Designing a nanobody against a RusA family endodeoxyribonuclease

The target is a RusA family crossover junction endodeoxyribonuclease from Actinomycetes, or possibly one domain of it. The site is a largely hydrophobic stretch formed by a loop and the helix that follows it.

Target sequence: MPSLPWDVCVLGVPASLQGSPNRRRRWKSDVNAAARALWPTSDPPRTSPVMVKITFFHNEAPLDVDNMIKPIQDALIGIVYDDDKRVHDVTSSVRDLAGAFRLSGLTAALAEGFLSQGPFVHIRVEEPPNTEVLP

Starting nanobody (VHH) sequence: QVQLVESGGGMVQPGGSLRLSCAASGFTLSDYIMSWVRRAPGKGPEWVSDIYPGDGSTYYADSVKGRFTISRDNAKNTLYLQMNSLKPEDTALYYCVKWDFTGGKPLISWGQGTQVTVSS

Structure prediction before any mutation:
């Protein structure tokens, strides 16, 4: 079973929850393929809680951050986790590729995205935060 | 002016070894994330390895882990990739890549690449 943190890059513009069913189906297929390459069928999905971090790197064409969450979470069911009820924490962000931002670290997934020179989604799955300390 | 010049590529048989070099000028190599990226025939770029500024932490793609070693010589301002147990699927043009995130948007600088060909 792949260790956490685990991440993947999915090239292109993510589907919105408000988008057409065909668009959502194609996007789900893209997310499935990208995740499966890094989480092979021989490895079981996780059954413990996770945190999912979603970042859409776009070219002056952002999406509403909430509308891209569910299509991505659903696409990971049966690959990374057995049920999306395992996702206890989620973040969803947009970053303009032409704008200012700072990365704390470069992974294989992020490198793939930036090297494509087009829009992409970065998905990171981590152990959930320590819930004994609340903000 | 930032320059990255790769060398050390060539033809080898499966199981062989090569050491790639990347001579950097115009910047201090150890201040930036440096990568090796390869492009196989008919494919897009594939990230191979990183070395980080500061402590020099290293990271590898699963396909090369245990076979390739990234390193740097700060006195010579040179990046290296030691490639052992080479396989035909390692055949590619290998690039030295500098990542600059200090100005907000990422700036990616490439060398011209050095060809590695692994064939029996």
């Amino acid at each position: 079973m792949p260790s956490l943190p685990w991440d993947v890059c999915v090239l292109g513009v993510p589907a919105s929850l408000q988008g057409s069913p065909n668009r959502r189906r194609r996007w789900k297929s893209d997310v499935n393929a990208a995740a499966r390459a890094l989480w092979p069928t021989s490895d079981p999905p996780r059954t413990s809680p996770v945190m999912v971090k979603i970042t859409f790197f776009h070219n002056e064409a952002p999406l509403d951050v909430d509308n891209m969450i569910k299509p991505i979470q659903d696409a990971l069911i049966g690959i990374v986790y057995d049920d999306d009820k395992r996702v206890h924490d989620v973040t969803s962000s947009v970053r303009d590729l032409a704008g200012a931002f700072r990365l704390s670290g470069l992974t294989a997934a992020l490198a793939e995205g930036f090297l494509s020179q087009g829009p992409f989604v970065h998905i990171r799955v981590e152990e959930p935060p320590n819930t004994e300390v609340l903000p | 002016q930032v320059q990255l010049v790769e060398s050390g590529g060539g033809m080898v048989q499966p199981g062989g070894s090569l050491r790639l070099s990347c001579a950097a000028s115009g910047f201090t190599l150890s201040d930036y994330i440096m990568s090796w990226v390869r492009r196989a025939p008919g494919k897009g770029p594939e990230w191979v390895s990183d070395i980080y500024p500061g402590d020099g932490s290293t990271y590898y793609a699963d396909s090369v882990k245990g076979r390739f070693t990234i390193s740097r010589d700060n006195a010579k301002n040179t990046l290296y990739l030691q490639m052992n147990s080479l396989k035909p699927e390692d055949t590619a043009l290998y690039y030295c890549v500098k990542w600059d995130f200090t100005g907000g948007k990422p700036l990616i600088s490439w060398g011209q690449g050095t060809q590695v060909t692994v064939s029996s």

Numbering runs sequentially along each chain, without an antibody scheme. The target's loop spans Leu97 to Thr107, and its helix presents Ala108, Ala111, Phe114 and Leu115. All structures and binding outcomes described here are computed predictions, not measurements. Each variant is made from, and compared with, the working design, meaning the best so far.

1. What happens when the starting nanobody takes Tyr52Ser, Gly104Arg and Pro106Leu together? In CDR2, Tyr52 lies against target Gly105 and Leu106 and hydrogen-bonds to the latter's backbone. In CDR3, Gly104 grazes target Gly99 through Phe101, and Pro106 rests on target Phe101 and Phe114. The modelled interface improves, and this becomes the working design. Ser52 bonds to the backbone of target Ser104, Arg104 forms a backbone-to-backbone bond with target Gly99, and the new leucine keeps the Phe114 contact. Binder Ile33 and Trp47 reach more of the loop, while Ile108 leaves target Phe114. A closer fit to the loop may be responsible, but no single change can be credited.

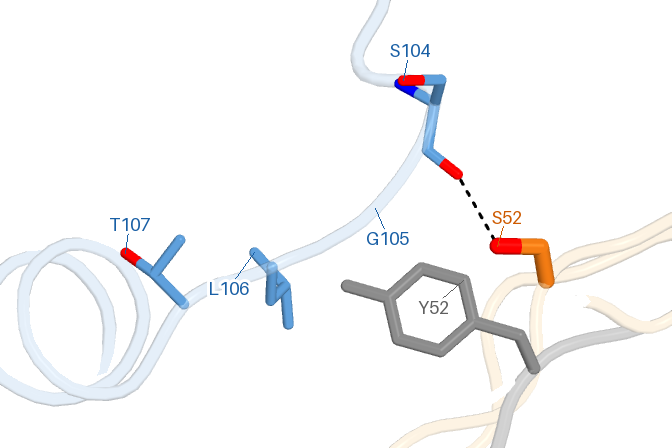
Tyr52Ser is shown with the old side chain in gray, the new one in orange and target Ser104 through Thr107 in blue. Here and below, any dashes link polar atoms that lie close in one sampled model; the description keeps to bonds found in a majority of the models.

2. How does Leu107Glu fare? This CDR3 leucine has no lasting contact with the target. The change is predicted to be helpful and is carried forward. The glutamate has no lasting contact either, so the contacts do not explain the gain.

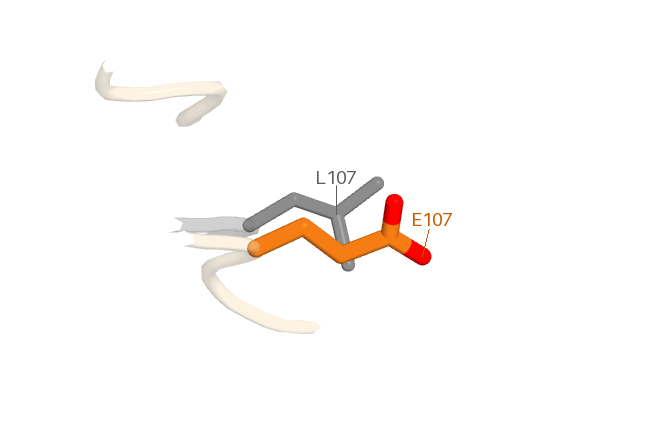
Leu107Glu is shown, with no target residue near enough to draw.

3. What do Ile33Val and Thr102Ile do? Ile33 in CDR1 sits against target Leu103, Gly105 and Leu106, while Thr102 in CDR3 just brushes target Ala100. The variant is predicted to bind much more weakly and is dropped. Val33 reaches only target Leu106, and Ile102 has no steady partner, although framework Val37 picks up target Leu115. Valine is probably too short to cover the loop, but the two effects are not separated here.

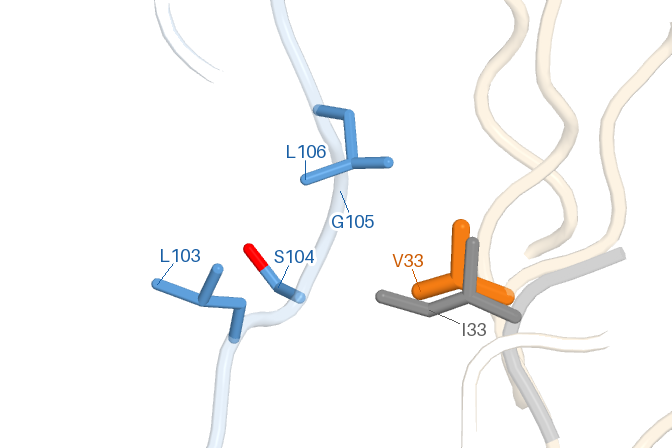
Ile33Val is shown beside target Leu103 through Leu106.

4. What is the effect of Ser52Asp? The binder's serine hydrogen-bonds to the backbone of target Ser104. The modelled interface deteriorates sharply, so serine stays. Asp52 loses the bond and only skims that residue. A charged aspartate cannot donate a hydrogen bond as a hydroxyl can, and it is costly to strip of water, which may make it a poor partner for this backbone.

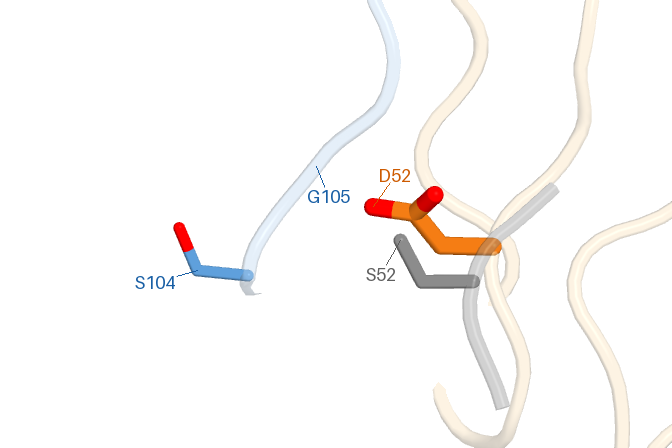
Ser52Asp appears with target Ser104 and Gly105.

5. How does the interface respond to Tyr59Lys? This CDR2 tyrosine rests on target Gly105. The change is predicted to be harmful and is not kept. Lys59 gains a hydrogen bond to the backbone of target Leu106, but the packing on Gly105 goes, and binder Ile33 loses target Leu103. The new bond apparently does not make up for a flat ring lying over glycine's exposed backbone.

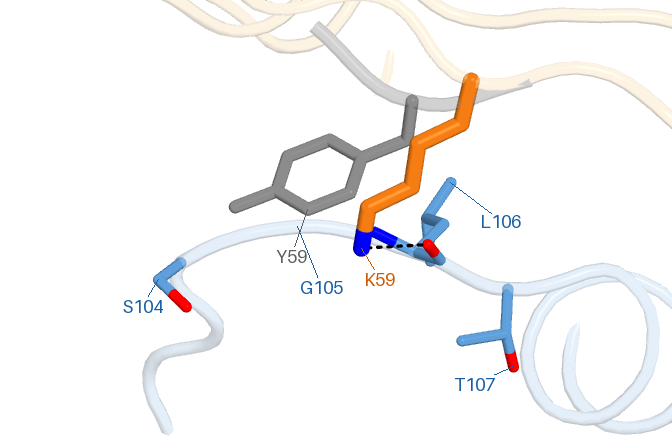
Tyr59Lys is drawn near target Ser104 through Thr107.

6. What about Tyr59Phe? It removes only the hydroxyl from the ring that covers target Gly105. This variant is predicted to bind more tightly and becomes the working design. Phe59 lies against both Ser104 and Gly105 of the target. The ring seems to be the useful part, and without its hydroxyl it may settle more fully onto the loop.

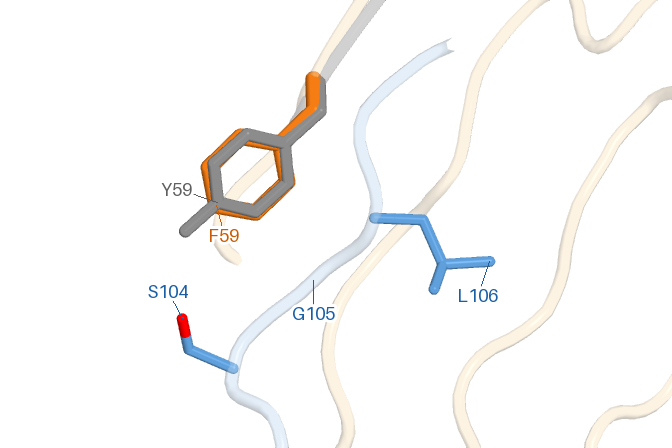
Tyr59Phe is shown with target Ser104, Gly105 and Leu106.

7. What follows from Ile33Thr? The isoleucine spans target Leu103, Gly105 and Leu106. The change is predicted to be very damaging, and Ile33 remains. Thr33 holds only target Leu106. Binder Asp50 and Ser52 lose their hydrogen bonds to the loop, and Trp47 loses target Thr107, despite gains elsewhere at target Ala98, Ala100 and Leu115. Threonine and valine shed the same contacts, suggesting that isoleucine's longer hydrophobic reach helps seat the loop.

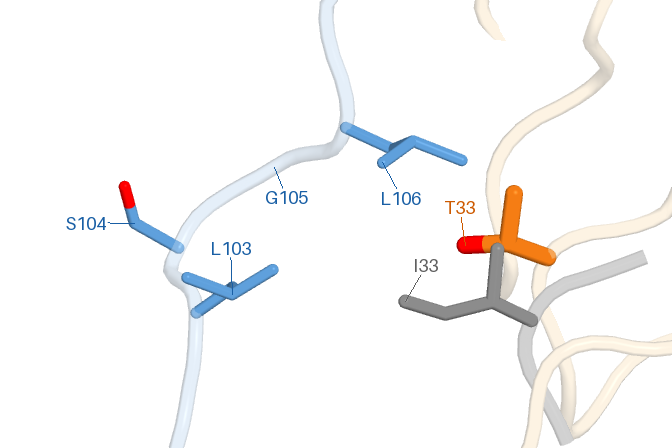
Ile33Thr appears beside target Leu103 through Leu106.

8. How do Asp50Ser, Ser52Gln and Thr102Met fare together? Asp50 in CDR2 touches target Leu106 and bonds to its backbone, Ser52 bonds to target Ser104, and Thr102 grazes target Ala100. The modelled interface deteriorates, and none is kept. Gln52 preserves the Ser104 bond and adds target Gly105, but Ser50 scarcely reaches target Leu106 and Met102 has no steady contact. Binder Ile33 loses part of its packing, and binder Phe101 its backbone bond. Losing the Asp50 bond is a plausible cause, though it is not isolated.

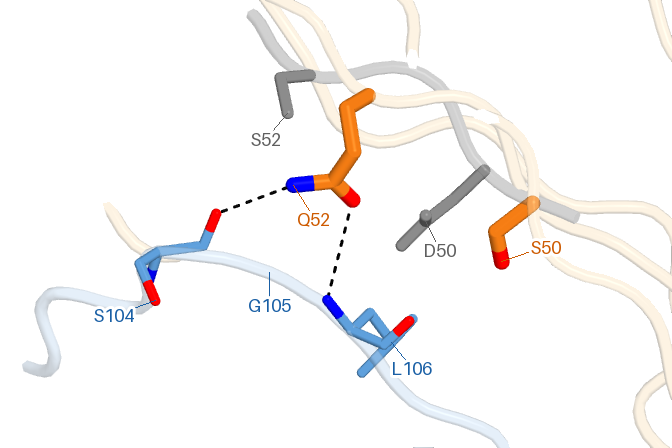
Ser52Gln and Asp50Ser are shown with target Ser104, Gly105 and Leu106.

9. What comes of Phe59Ile, Arg104Asn and Ile108Val? Phe59 covers target Ser104 and Gly105, Arg104 pairs its backbone with target Gly99, and Ile108 in CDR3 now leans on target Leu115. Much weaker binding is predicted, so the working design stands. Asn104 keeps the backbone bond, but Ile59 only brushes target Leu106, Val108 loses contact, and binder Phe101 loses its backbone bond. The missing ring at position 59 may again matter, alongside the other changes.

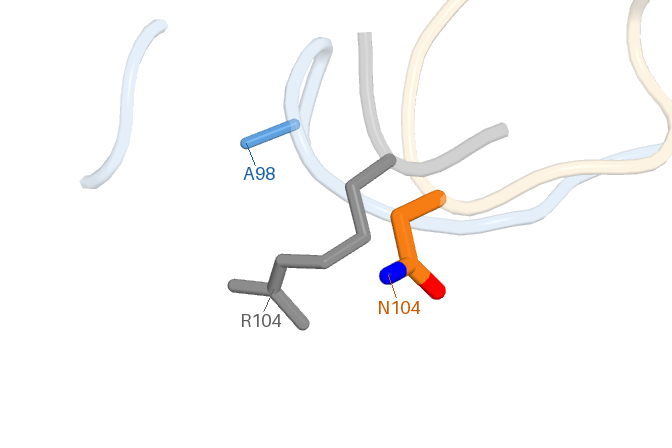
Arg104Asn is drawn with target Ala98.

10. What happens with Asp50Pro, Gly103Ala and Ile108Val? Asp50 bonds to and touches target Leu106, Gly103 in CDR3 pairs its backbone with target Ala100, and Ile108 meets target Leu115. The set is predicted to be highly damaging and is discarded. The nanobody cannot be placed reliably, so there are no new contacts to interpret. Proline cannot make aspartate's side-chain bond and may distort its strand, while alanine may restrict the CDR3 backbone.

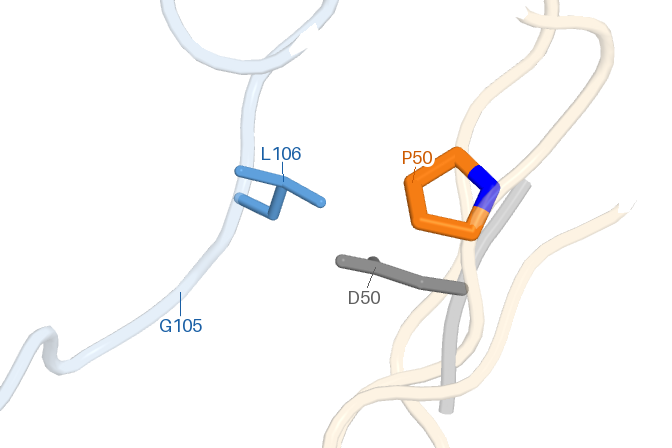
Asp50Pro appears with target Gly105 and Leu106.

11. What does Phe101Leu do in CDR3? The binder's Phe101 nestles among target Phe101, Leu103, Leu106 and Phe114, and the backbones of the two Phe101 residues are hydrogen-bonded. The modelled interface deteriorates greatly, and phenylalanine is retained. Leu101 keeps only target Leu103 and loses the backbone bond, while binder Ile33, Trp47 and Asp50 each lose some packing. Leucine is hydrophobic too, but probably lacks the size and flat face to fill this cluster.

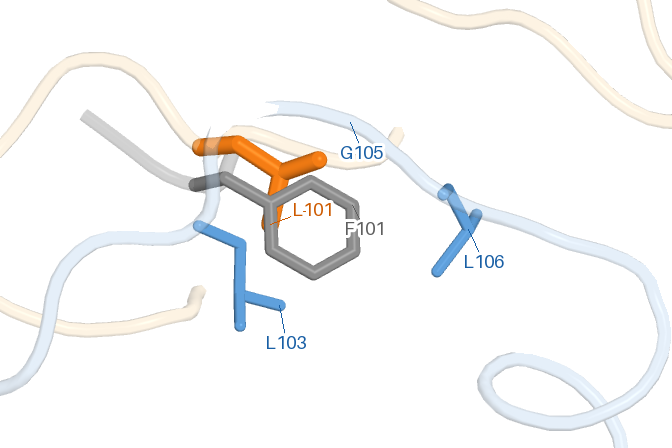
Phe101Leu is shown near target Leu103, Gly105 and Leu106, with the old binder laid onto the new pose.

12. How is Ser52Thr received? It adds a methyl group to the side chain that bonds to target Ser104. The variant is predicted to bind more weakly and is set aside. Thr52 only skims target Ser104 and Gly105, without the bond. On the binder, Phe59 and Ile108 also lose packing, and Phe101 its backbone bond. Branching beside the hydroxyl may keep it from lining up with the loop.

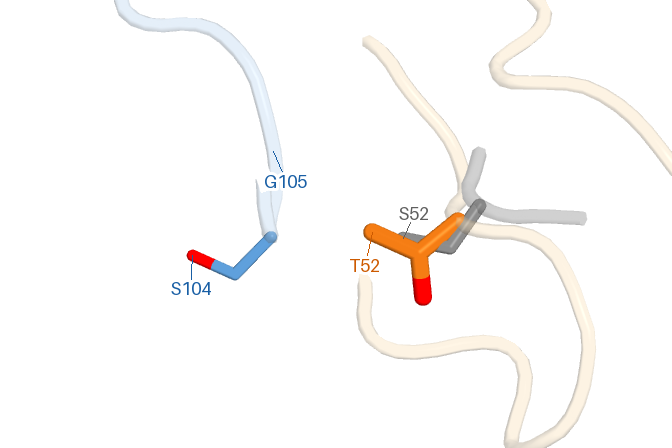
Ser52Thr is drawn beside target Ser104 and Gly105.

13. What results from Pro53Gln with Phe101Ile? Pro53 in CDR2 lightly touches target Ser104, and binder Phe101 fills the hydrophobic cluster between loop and helix. The pair is predicted to be very harmful, and neither is adopted. Gln53 grazes target Arg102 and Leu103. Ile101 keeps the backbone bond and touches target Phe101 and Leu103, but misses target Leu106 and Phe114. New CDR3 backbone bonds to target Leu97 and Ala98 do not compensate. The lost ring is the likely cause, given the leucine result, though Gln53 may contribute.

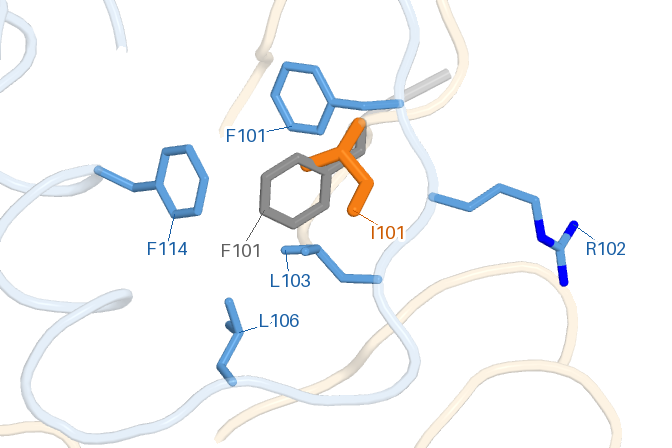
Phe101Ile appears among target Phe101, Arg102, Leu103, Leu106 and Phe114.

14. What do Met34Ile and Thr102Ser bring? Met34 in CDR1 has no steady target contact, and Thr102 brushes target Ala100. The pair is predicted to be advantageous and joins the working design. Ile34 also stays off the target, Ser102 brushes the same alanine, and binder Ile108 loses its packing on target Leu115. These contacts do not account for the gain. Position 34 usually faces a nanobody's core, so an indirect effect on CDR1 is possible.

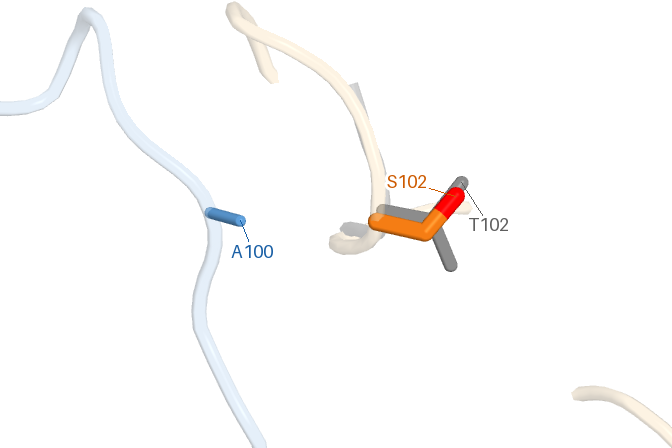
Thr102Ser is shown next to target Ala100.

15. How do Ser52His, Phe101Ser and Ile108Glu turn out? Ser52 bonds to target Ser104, binder Phe101 occupies the hydrophobic cluster, and Ile108 now only grazes target Phe114, Leu115 and Gln117. Far weaker binding is predicted, and the variant is dropped. No dependable bound arrangement emerges. Replacing the large ring with a small polar group probably does much of the harm, but the three changes cannot be separated.

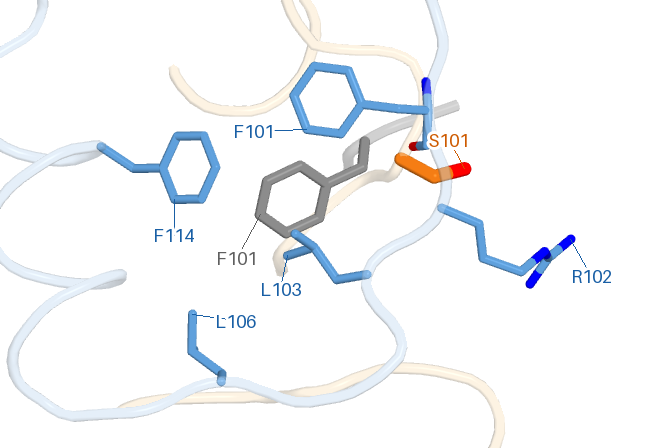
Phe101Ser is drawn with target Phe101, Arg102, Leu103, Leu106 and Phe114.

16. What does Asp50Val do on its own? The aspartate hydrogen-bonds to the backbone of target Leu106. The change is predicted to be severely damaging, so Asp50 stays. The nanobody's position on the target becomes too uncertain to describe. Valine's side chain cannot accept a hydrogen bond, which suggests that this polar link helps locate the loop.

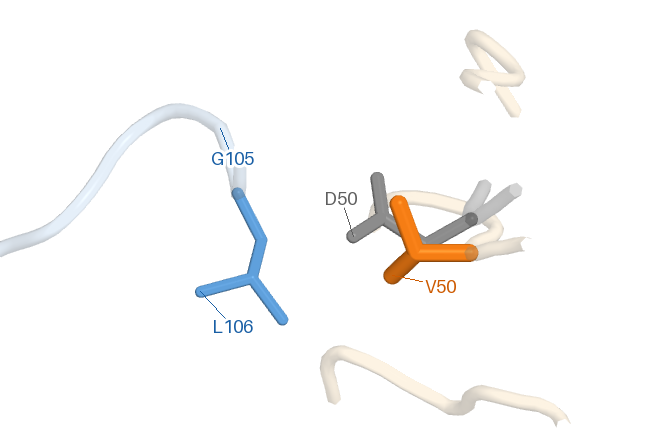
Asp50Val is shown beside target Gly105 and Leu106.

17. What is the effect of Lys105Ile? This CDR3 lysine makes only glancing contact with target Leu97. The modelled interface deteriorates, and lysine is kept. Ile105 has no steady contact with the target, and so small a difference does little to explain the result.

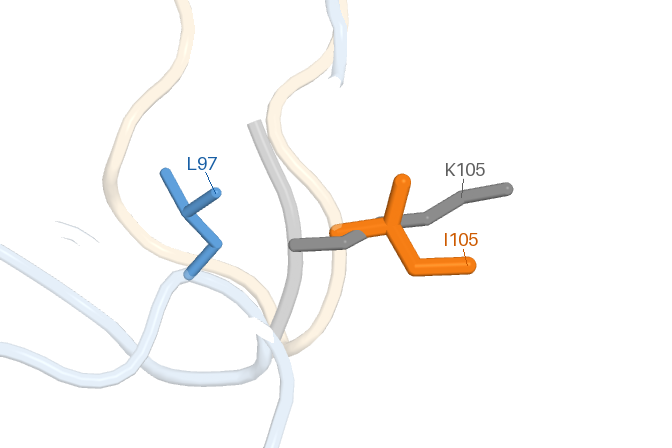
Lys105Ile appears with target Leu97.

The best design overall is variant 14, which carries Met34Ile, Tyr52Ser, Tyr59Phe, Thr102Ser, Gly104Arg, Pro106Leu and Leu107Glu. It is predicted to bind much more tightly than the starting nanobody, and its interface is modelled with confidence.

Final sequence: QVQLVESGGGMVQPGGSLRLSCAASGFTLSDYIISWVRRAPGKGPEWVSDISPGDGSTFYADSVKGRFTISRDNAKNTLYLQMNSLKPEDTALYYCVKWDFSGRKLEISWGQGTQVTVSS

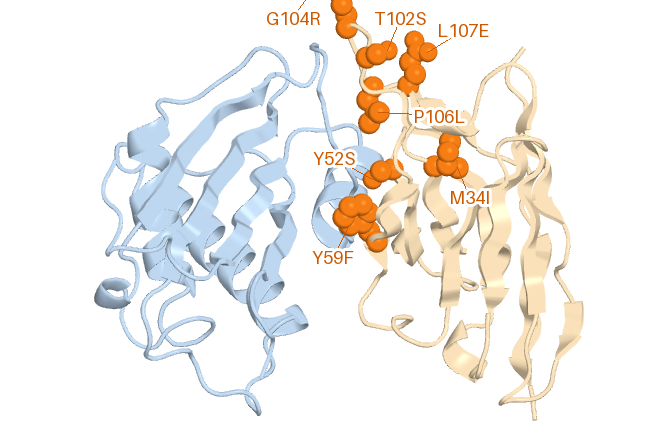
The whole final complex is shown with the target in pale blue, the binder in pale orange and the side chains that differ from the start as orange spheres.

What does this target want from a binder? The predictions favor hydrophobic cover for its loop and helix. That means a phenylalanine at binder position 101 to fill the cluster of target Phe101, Leu103, Leu106 and Phe114, an isoleucine at 33 to reach along the loop, and a ring at 59, preferably phenylalanine, over target Ser104 and Gly105. Binder Pro45, Trp47, Trp99, Leu106 and Trp110 cover the helix, though their individual contributions are untested.

The predictions also favor hydrogen bonds to the loop's backbone, from an aspartate at binder position 50 to target Leu106 and from a serine at 52 to target Ser104. The backbone of binder residues 101, 103 and 104 pairs with target Phe101, Ala100 and Gly99 respectively.

They disfavor smaller or nonaromatic residues at binder position 101, shorter ones at 33, loss of the ring at 59, removal of the aspartate at 50, and even close relatives of serine at 52. Positions with little or no contact still deserve attention, since changes there move predicted binding in both directions.